# Nanobody edits against a PRC-barrel domain-containing protein

Target, a PRC-barrel domain-containing protein (possibly a single domain of it): MGVVEETQVVKNTTFLPATEIKGSRVVNVKEENLGKIEEIMIDLERGRVAYAVLSFGGLLGIGNKKFAIPWESLERNRDDYILRVDKSVLEKSEGFEKEEWSLNRDELANVYKRFGIQPYWK

Starting nanobody (VHH): QLQLVESGGGLVQAGGSLRLSCTASGSAFSMGWFRQGPGKEREFVAVINGYSGSTYYVDSVKGRFTISRDNAKNTLYLQMNSLKSEDTAVYYCAAQQVLSFSDADYWGKGTRVTVSS

This is the structural model for those sequences.
């Protein structure tokens, strides 16, 4: 294996390696740090990214909260992703544990509904 | 504590229009409408994201209902066109201030819509 981390040139924003997406910083429109994309969940049946798992907060790297974020809610801006939400909303929310990342279709529909996004599979 | 007050319900003939309003005492992550028809469980109607402005509708109202908001007045609207008898229900304004698994954190008392044939 060649140990080459190929940084995609910004001009090719149509396609990105999954490894470049994971770990990307997430900010809101006020440029507050909301955390990072910890995981990308792919809908194997439809061949697309369905949702991301946002890792938010954590004091001294402990106690991170996890949130399922519809893929349509994340906007790429250079090296960051933008999620249009106040930081306080995430601070007040409970989030879920790592084992709860694998949502079924009904759970994902509820996530899309909460964000006001029409489910792509309907 | 977020308070939600609905208005605009009434009696209307099939094919008619109504606009519901919901005044909120503050902002929310998302706001929306649910309804409960006679002898039925409460069902989702529409939601708008308070930050992105994205909207989502239940299939039975798509193309007939439009959800919108006026941020300056903290007011949510539901424009209901081409009303049908099956739209008869008590309509509830609902809001989420945080991300949770429940349908909403706060509910209004409801406003009744009756569609006569």
């Amino acid at each position: 294996m060649g140990v080459v981390e190929e940084t995609q040139v910004v001009k090719n924003t149509t396609f990105l390696p999954a490894t470049e997406i994971k770990g990307s910083r997430v900010v809101n429109v006020k440029e507050e740090n909301l955390g990072k994309i910890e995981e990308i969940m792919i809908d194997l049946e439809r061949g697309r990214v369905a949702y991301a798992v946002l890792s938010f907060g954590g004091l001294l790297g402990i106690g991170n909260k996890k949130f399922a974020i519809p893929w349509e809610s994340l906007e790429r801006n250079r090296d960051d992703y933008i999620l249009r939400v106040d930081k306080s909303v995430l601070e007040k929310s409970e989030g879920f544990e790592k084992e709860e990342w694998s949502l079924n279709r009904d759970e994902l529909a509820n996530v899309y509904k909460r964000f006001g996004i029409q489910p792509y599979w309907k | 504590q977020l308070q939600l007050v609905e208005s605009g319900g009434g009696l209307v003939q099939a094919g008619g229009s109504l606009r519901l309003s919901c005044t909120a005492s503050g902002s929310a992550f998302s706001m929306g409408w649910f309804r409960q028809g006679p002898g039925k469980e409460r069902e989702f109607v529409a939601v708008i994201n308070g930050y992105s402005g994205s909207t989502y509708y239940v299939d039975s109202v798509k193309g007939r209902f439009t959800i919108s908001r006026d941020n300056a007045k903290n007011t949510l609207y539901l424009q209901m066109n081409s009303l049908k008898s099956e739209d008869t229900a008590v309509y509830y304004c609902a809001a989420q201030q945080v991300l949770s698994f429940s349908d909403a954190d706060y509910w209004g008392k409801g406003t009744r819509v009756t569609v006569s044939s």

The site combines target residues R84 to F96, nearby F67, and the stretch from K113 to P119. Binder F29 and L99 meet its hydrophobic residues, Y51 lies along target R84 to D86, and T55 and Y56 follow the loop around target G116. Numbering is sequential along each chain and follows no antibody scheme.

All structures and outcomes here are computed, and none has been checked by experiment. Each step edits the incumbent, the best design so far, and its edits are dropped unless it takes over.

## The hydrophobic patch and its rim

Step 1, L99I, is expected to reduce affinity sharply. The leucine rests against target F67 and F115 and makes a backbone hydrogen bond to target S93. The variant has no reliable pose, so it is only an inference that branching closer to the backbone fits poorly here.

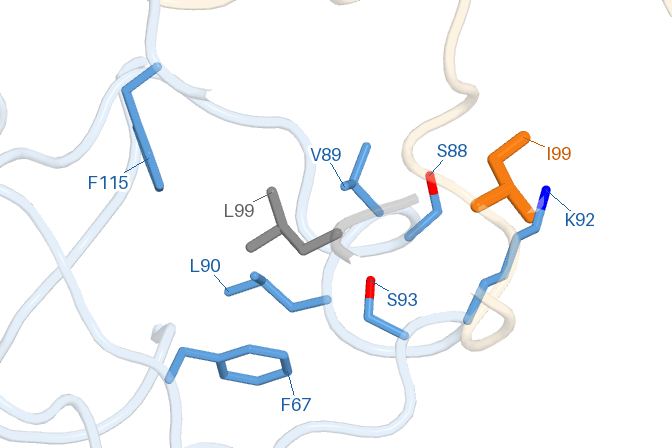
L99I laid onto the earlier pose near target F67, S93 and F115, with the old side chain gray, the new one orange and target residues blue. Each close-up shows one of several predicted models, with close polar atoms joined by dashes; a bond that most other predictions lack is treated as absent in the text.

Step 2, F29I+S54M, gives much lower predicted affinity. Binder F29 covers target V85, V89, R114 and F115, while S54 sits against target G116. The variant cannot be placed with confidence. Either losing the broad ring or crowding the loop with methionine could be responsible.

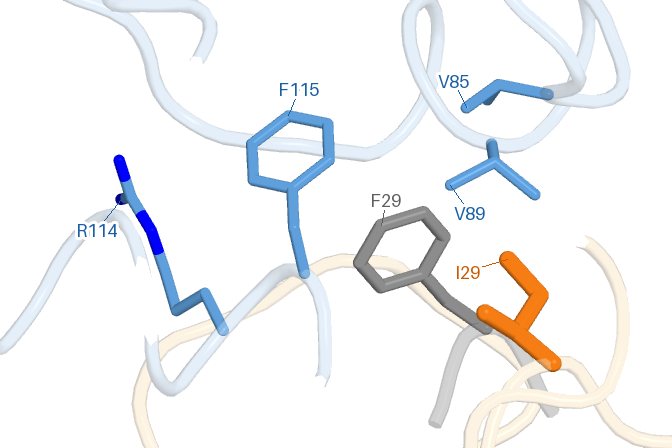
F29I beside target V85, V89, R114 and F115.

Step 3, Y51R+T55N, is far less likely to bind, by the model. Binder Y51 lies over target R84, V85 and V89 and hydrogen-bonds to D86, and binder T55 pairs backbone to backbone with target G116. No dependable pose emerges. Arginine might be repelled by target R84, but the edits are not separated.

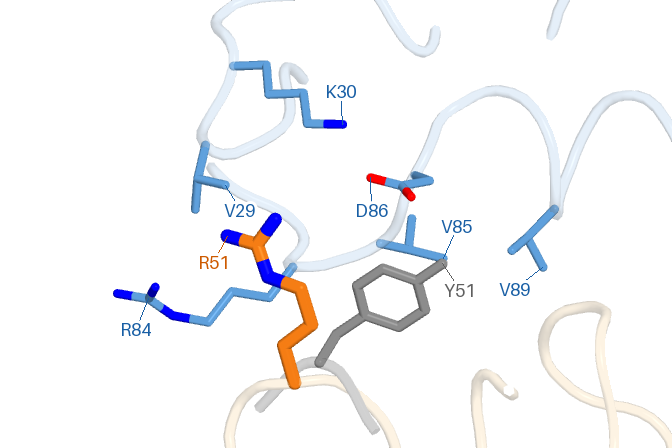
Y51R laid onto the earlier pose near target R84, V85, D86 and V89.

With V47Y+L99Q in step 4, predicted affinity falls steeply. In the incumbent, V47 touches target K113 and L99 meets the target's aromatic rings; the variant's placement is uncertain. A polar amide probably suits those rings poorly, and tyrosine may be too large at binder position 47.

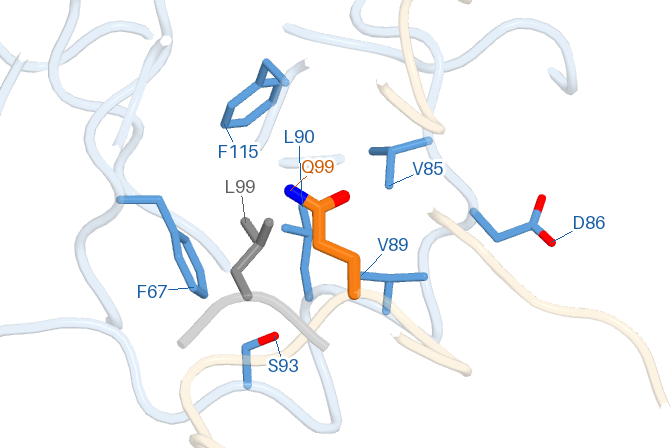
L99Q laid onto the earlier pose among target F67, V89, L90 and F115.

## Around target R114 and its neighbours

Step 5, Q96V, is expected to enhance affinity, and the variant becomes the incumbent. Both side chains touch target R114, but valine may better suit the arginine's hydrocarbon stem. Binder S30 and V98 gain hydrogen bonds with R114, and L99 reaches target V89. Binder S54 and F101 lose their packing against target G116 and F96, respectively.

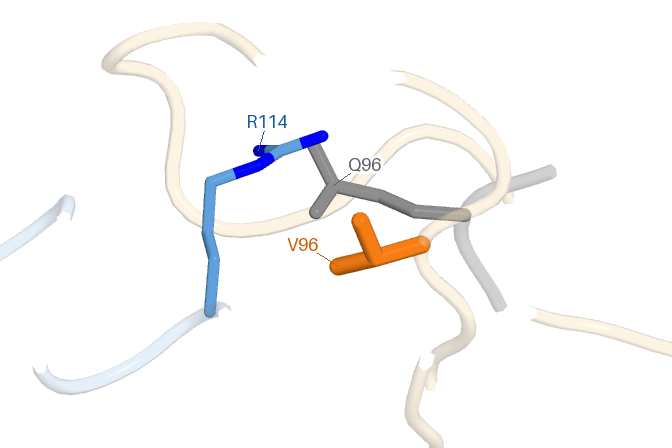
Q96V next to target R114.

Step 6, L99H+S102G, makes binding much less likely in the model. By now binder L99 touches target F67, V89, L90 and F115, and S102 hydrogen-bonds to target R114 through both backbone and side chain. The variant finds no convincing pose. Histidine brings polarity to an oily patch and glycine removes a hydroxyl, and either could matter.

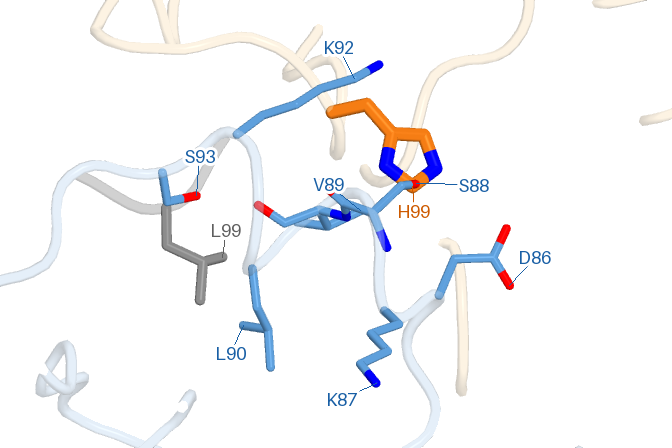
L99H laid onto the earlier pose near target V89, L90, K92 and S93.

Step 7 repeats L99I, now alongside V96, and predicted affinity is lower. Isoleucine keeps the contacts with target F67, V89 and F115 and the backbone bond to S93, but misses L90. Binder F101 regains target F96 without making up the difference. As in step 1, the patch seems sensitive to shape as well as hydrophobicity.

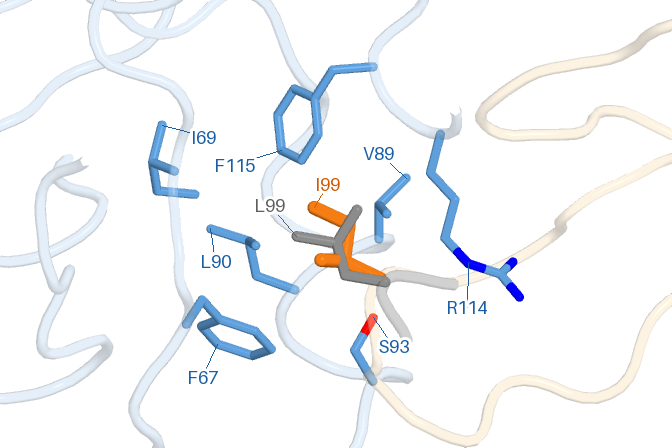
L99I among target F67, V89, L90, S93 and F115.

Step 8, Y51D+S102W, is expected to reduce affinity greatly. It removes the ring lying along target R84 to D86 and the hydroxyl bonded to target R114, and no trustworthy pose remains. Aspartate near target D86 may be repelled, or tryptophan may crowd R114.

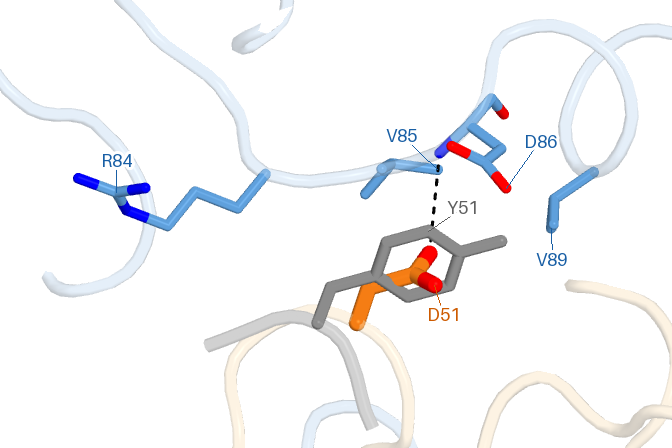
Y51D beside target R84, V85, D86 and V89.

Step 9, S102V+D103K, lowers predicted affinity. Binder position 102 goes from hydrogen-bonding with target R114 to having no stable contact. Position 103 gives up a salt bridge with target K113, and its lysine only grazes R114. Binder V98 and S100 also lose bonds to R114, and L99 leaves target V89, although F101 picks up target F96. This basic surface plausibly prefers oxygen acceptors to another positive charge.

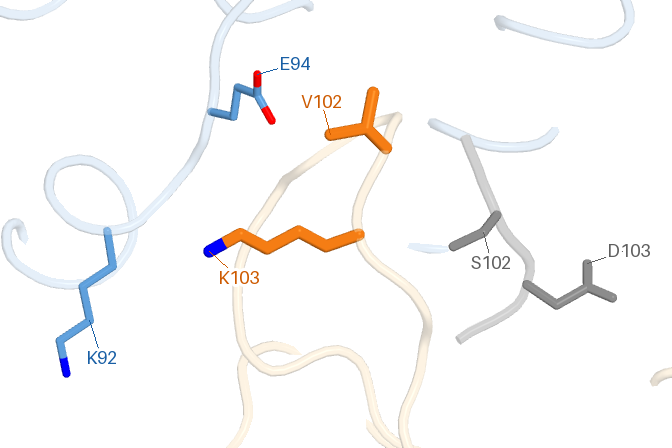
S102V+D103K, with the old binder laid onto the new pose and target K92 and E94 drawn.

Step 10, S100G, is more likely to bind, by the model, and joins Q96V in the incumbent. The serine's side-chain bond to target R114 disappears while the backbone bond stays. Binder S54 gains a hydrogen bond to the backbone of target G116, and F101 settles against target F96. Glycine's flexibility may let the loop sit more comfortably.

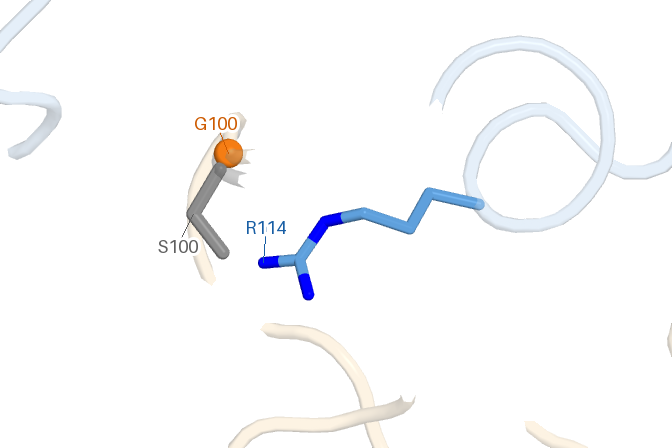
S100G next to target R114.

In step 11, V98T leaves predicted affinity about the same, so the incumbent stands. Threonine, similar in shape to valine, keeps the packing against target K92 and S93 and the backbone bond to R114. Its hydroxyl adds a bond to R114, perhaps worth no more than the bonds to water it replaces.

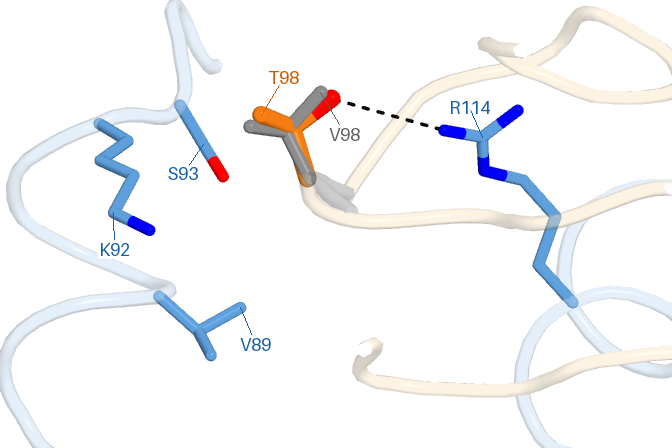
V98T among target V89, K92, S93 and R114.

## The target helix and its flanking surfaces

Step 12, Y56I+G100W, has far lower predicted affinity. Binder Y56 spans target K113 and G116 to P119, whereas isoleucine reaches only G116 to Q118. Tryptophan keeps the backbone bond to target R114 and adds contact with target F96 and L103. Elsewhere, binder Y51 and S54 lose their hydrogen bonds to target D86 and G116. The smaller footprint at 56, the bulk at 100, or both may explain the drop.

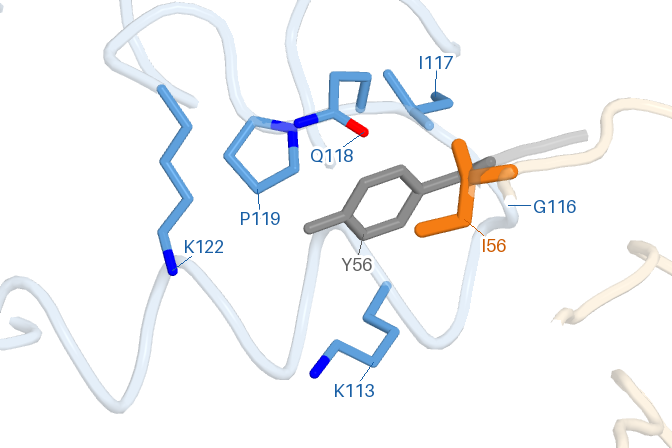
Y56I beside target K113, G116, I117, Q118 and P119.

Step 13, L99D+S102D, is much less likely to bind, by the model. The edits replace the leucine on the hydrophobic patch and the serine bonded to target R114, and the variant has no credible pose. Burying a carboxylate against target F67 and F115 would be costly, though the effect of S102D cannot be separated out.

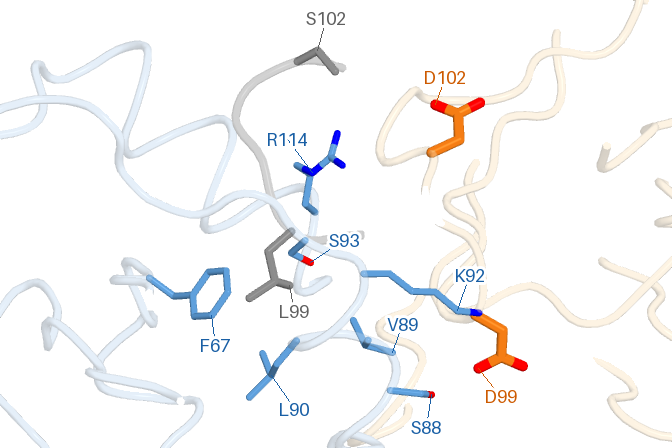
L99D+S102D laid onto the earlier pose near target F67, V89, L90 and R114.

Step 14, D103L, is expected to reduce affinity. The salt bridge with target K113 gives way to glancing contact with target N110 and R114. Binder Y56 also slips off target G116, and K62 loses its hydrogen bond to target Q118. Together with step 9, this single edit suggests that the negative charge matters.

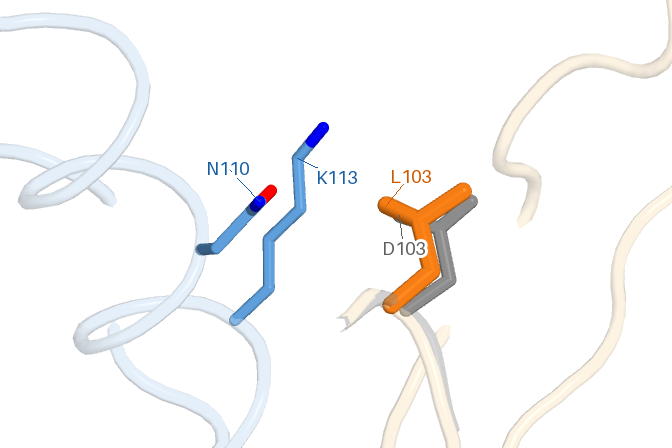
D103L near target N110 and K113.

Step 15, V98T+A104F, raises predicted affinity, and both edits enter the incumbent. Binder T98 keeps valine's contacts with target K92, S93 and R114. Where A104 hardly reaches target R114, phenylalanine lies against both K113 and R114. Binder F29 and S30 also close onto R114, and N49 shifts its hydrogen bond from the backbone of target F115 to that of R114. Binder Y51 loses its bond to target D86, and V47 its contact with target G116.

Since V98T alone changes little on the same incumbent, the gain probably comes from adding F104, whose ring can cover the long stems of the basic side chains.

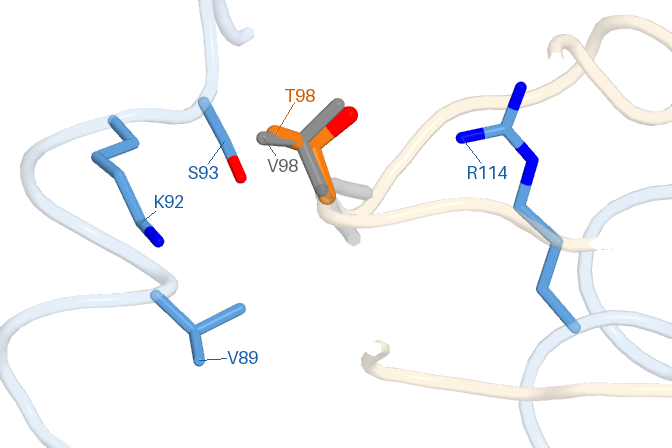
V98T with target V89, K92, S93 and R114 around it.

Step 16, F101E, makes binding less likely in the model. Binder F101 nestles against target F96, L103 and E107 and makes a backbone bond to target N110. Glutamate retains only F96 and sits close to the like charge of target E100. Binder F29, S30 and N49 lose their new R114 contacts, although some earlier hydrogen bonds return. Lost packing and charge repulsion are the likely causes.

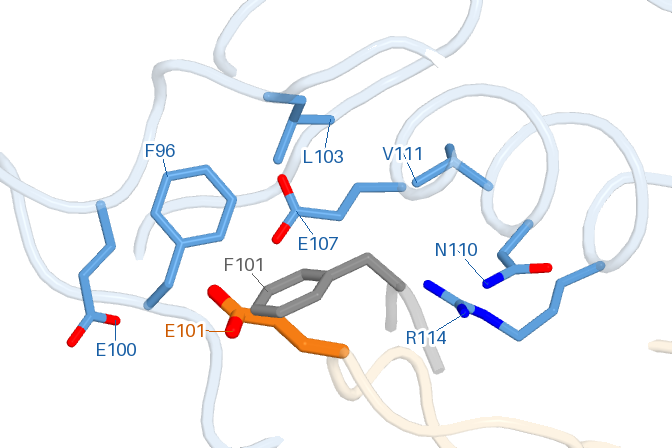
F101E among target F96, E100, L103, E107 and N110.

## The whole interface

The best design carries Q96V+V98T+S100G+A104F. Its interface is modelled with confidence, and its predicted affinity is far higher than that of the starting design.

Final sequence: QLQLVESGGGLVQAGGSLRLSCTASGSAFSMGWFRQGPGKEREFVAVINGYSGSTYYVDSVKGRFTISRDNAKNTLYLQMNSLKSEDTAVYYCAAVQTLGFSDFDYWGKGTRVTVSS

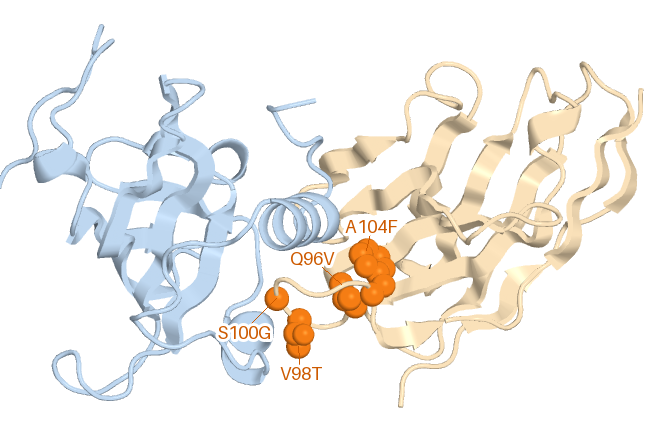
The final complex, with the target pale blue, the binder pale orange and the side chains changed by Q96V+V98T+S100G+A104F as orange spheres.

The predictions favor a binder that covers the hydrophobic patches and surrounds target R114. That means leucine at binder position 99 against target F67, L90 and F115, phenylalanine at 101 against target F96 and L103, and an acid at 103 facing target K113. Around R114, they favor valine at binder position 96, glycine at 100 and an aromatic ring at 104, while 98 accepts valine or threonine. The binder's aromatic F29, Y51 and Y56 and hydrogen-bonding S102 look worth keeping, though each is only ever changed in a pair.

The predictions argue against isoleucine at 99, negative charge at 101 and loss of the acid at 103. On the weaker evidence of paired edits, polar side chains at 99 and bulk at 100 are also best avoided.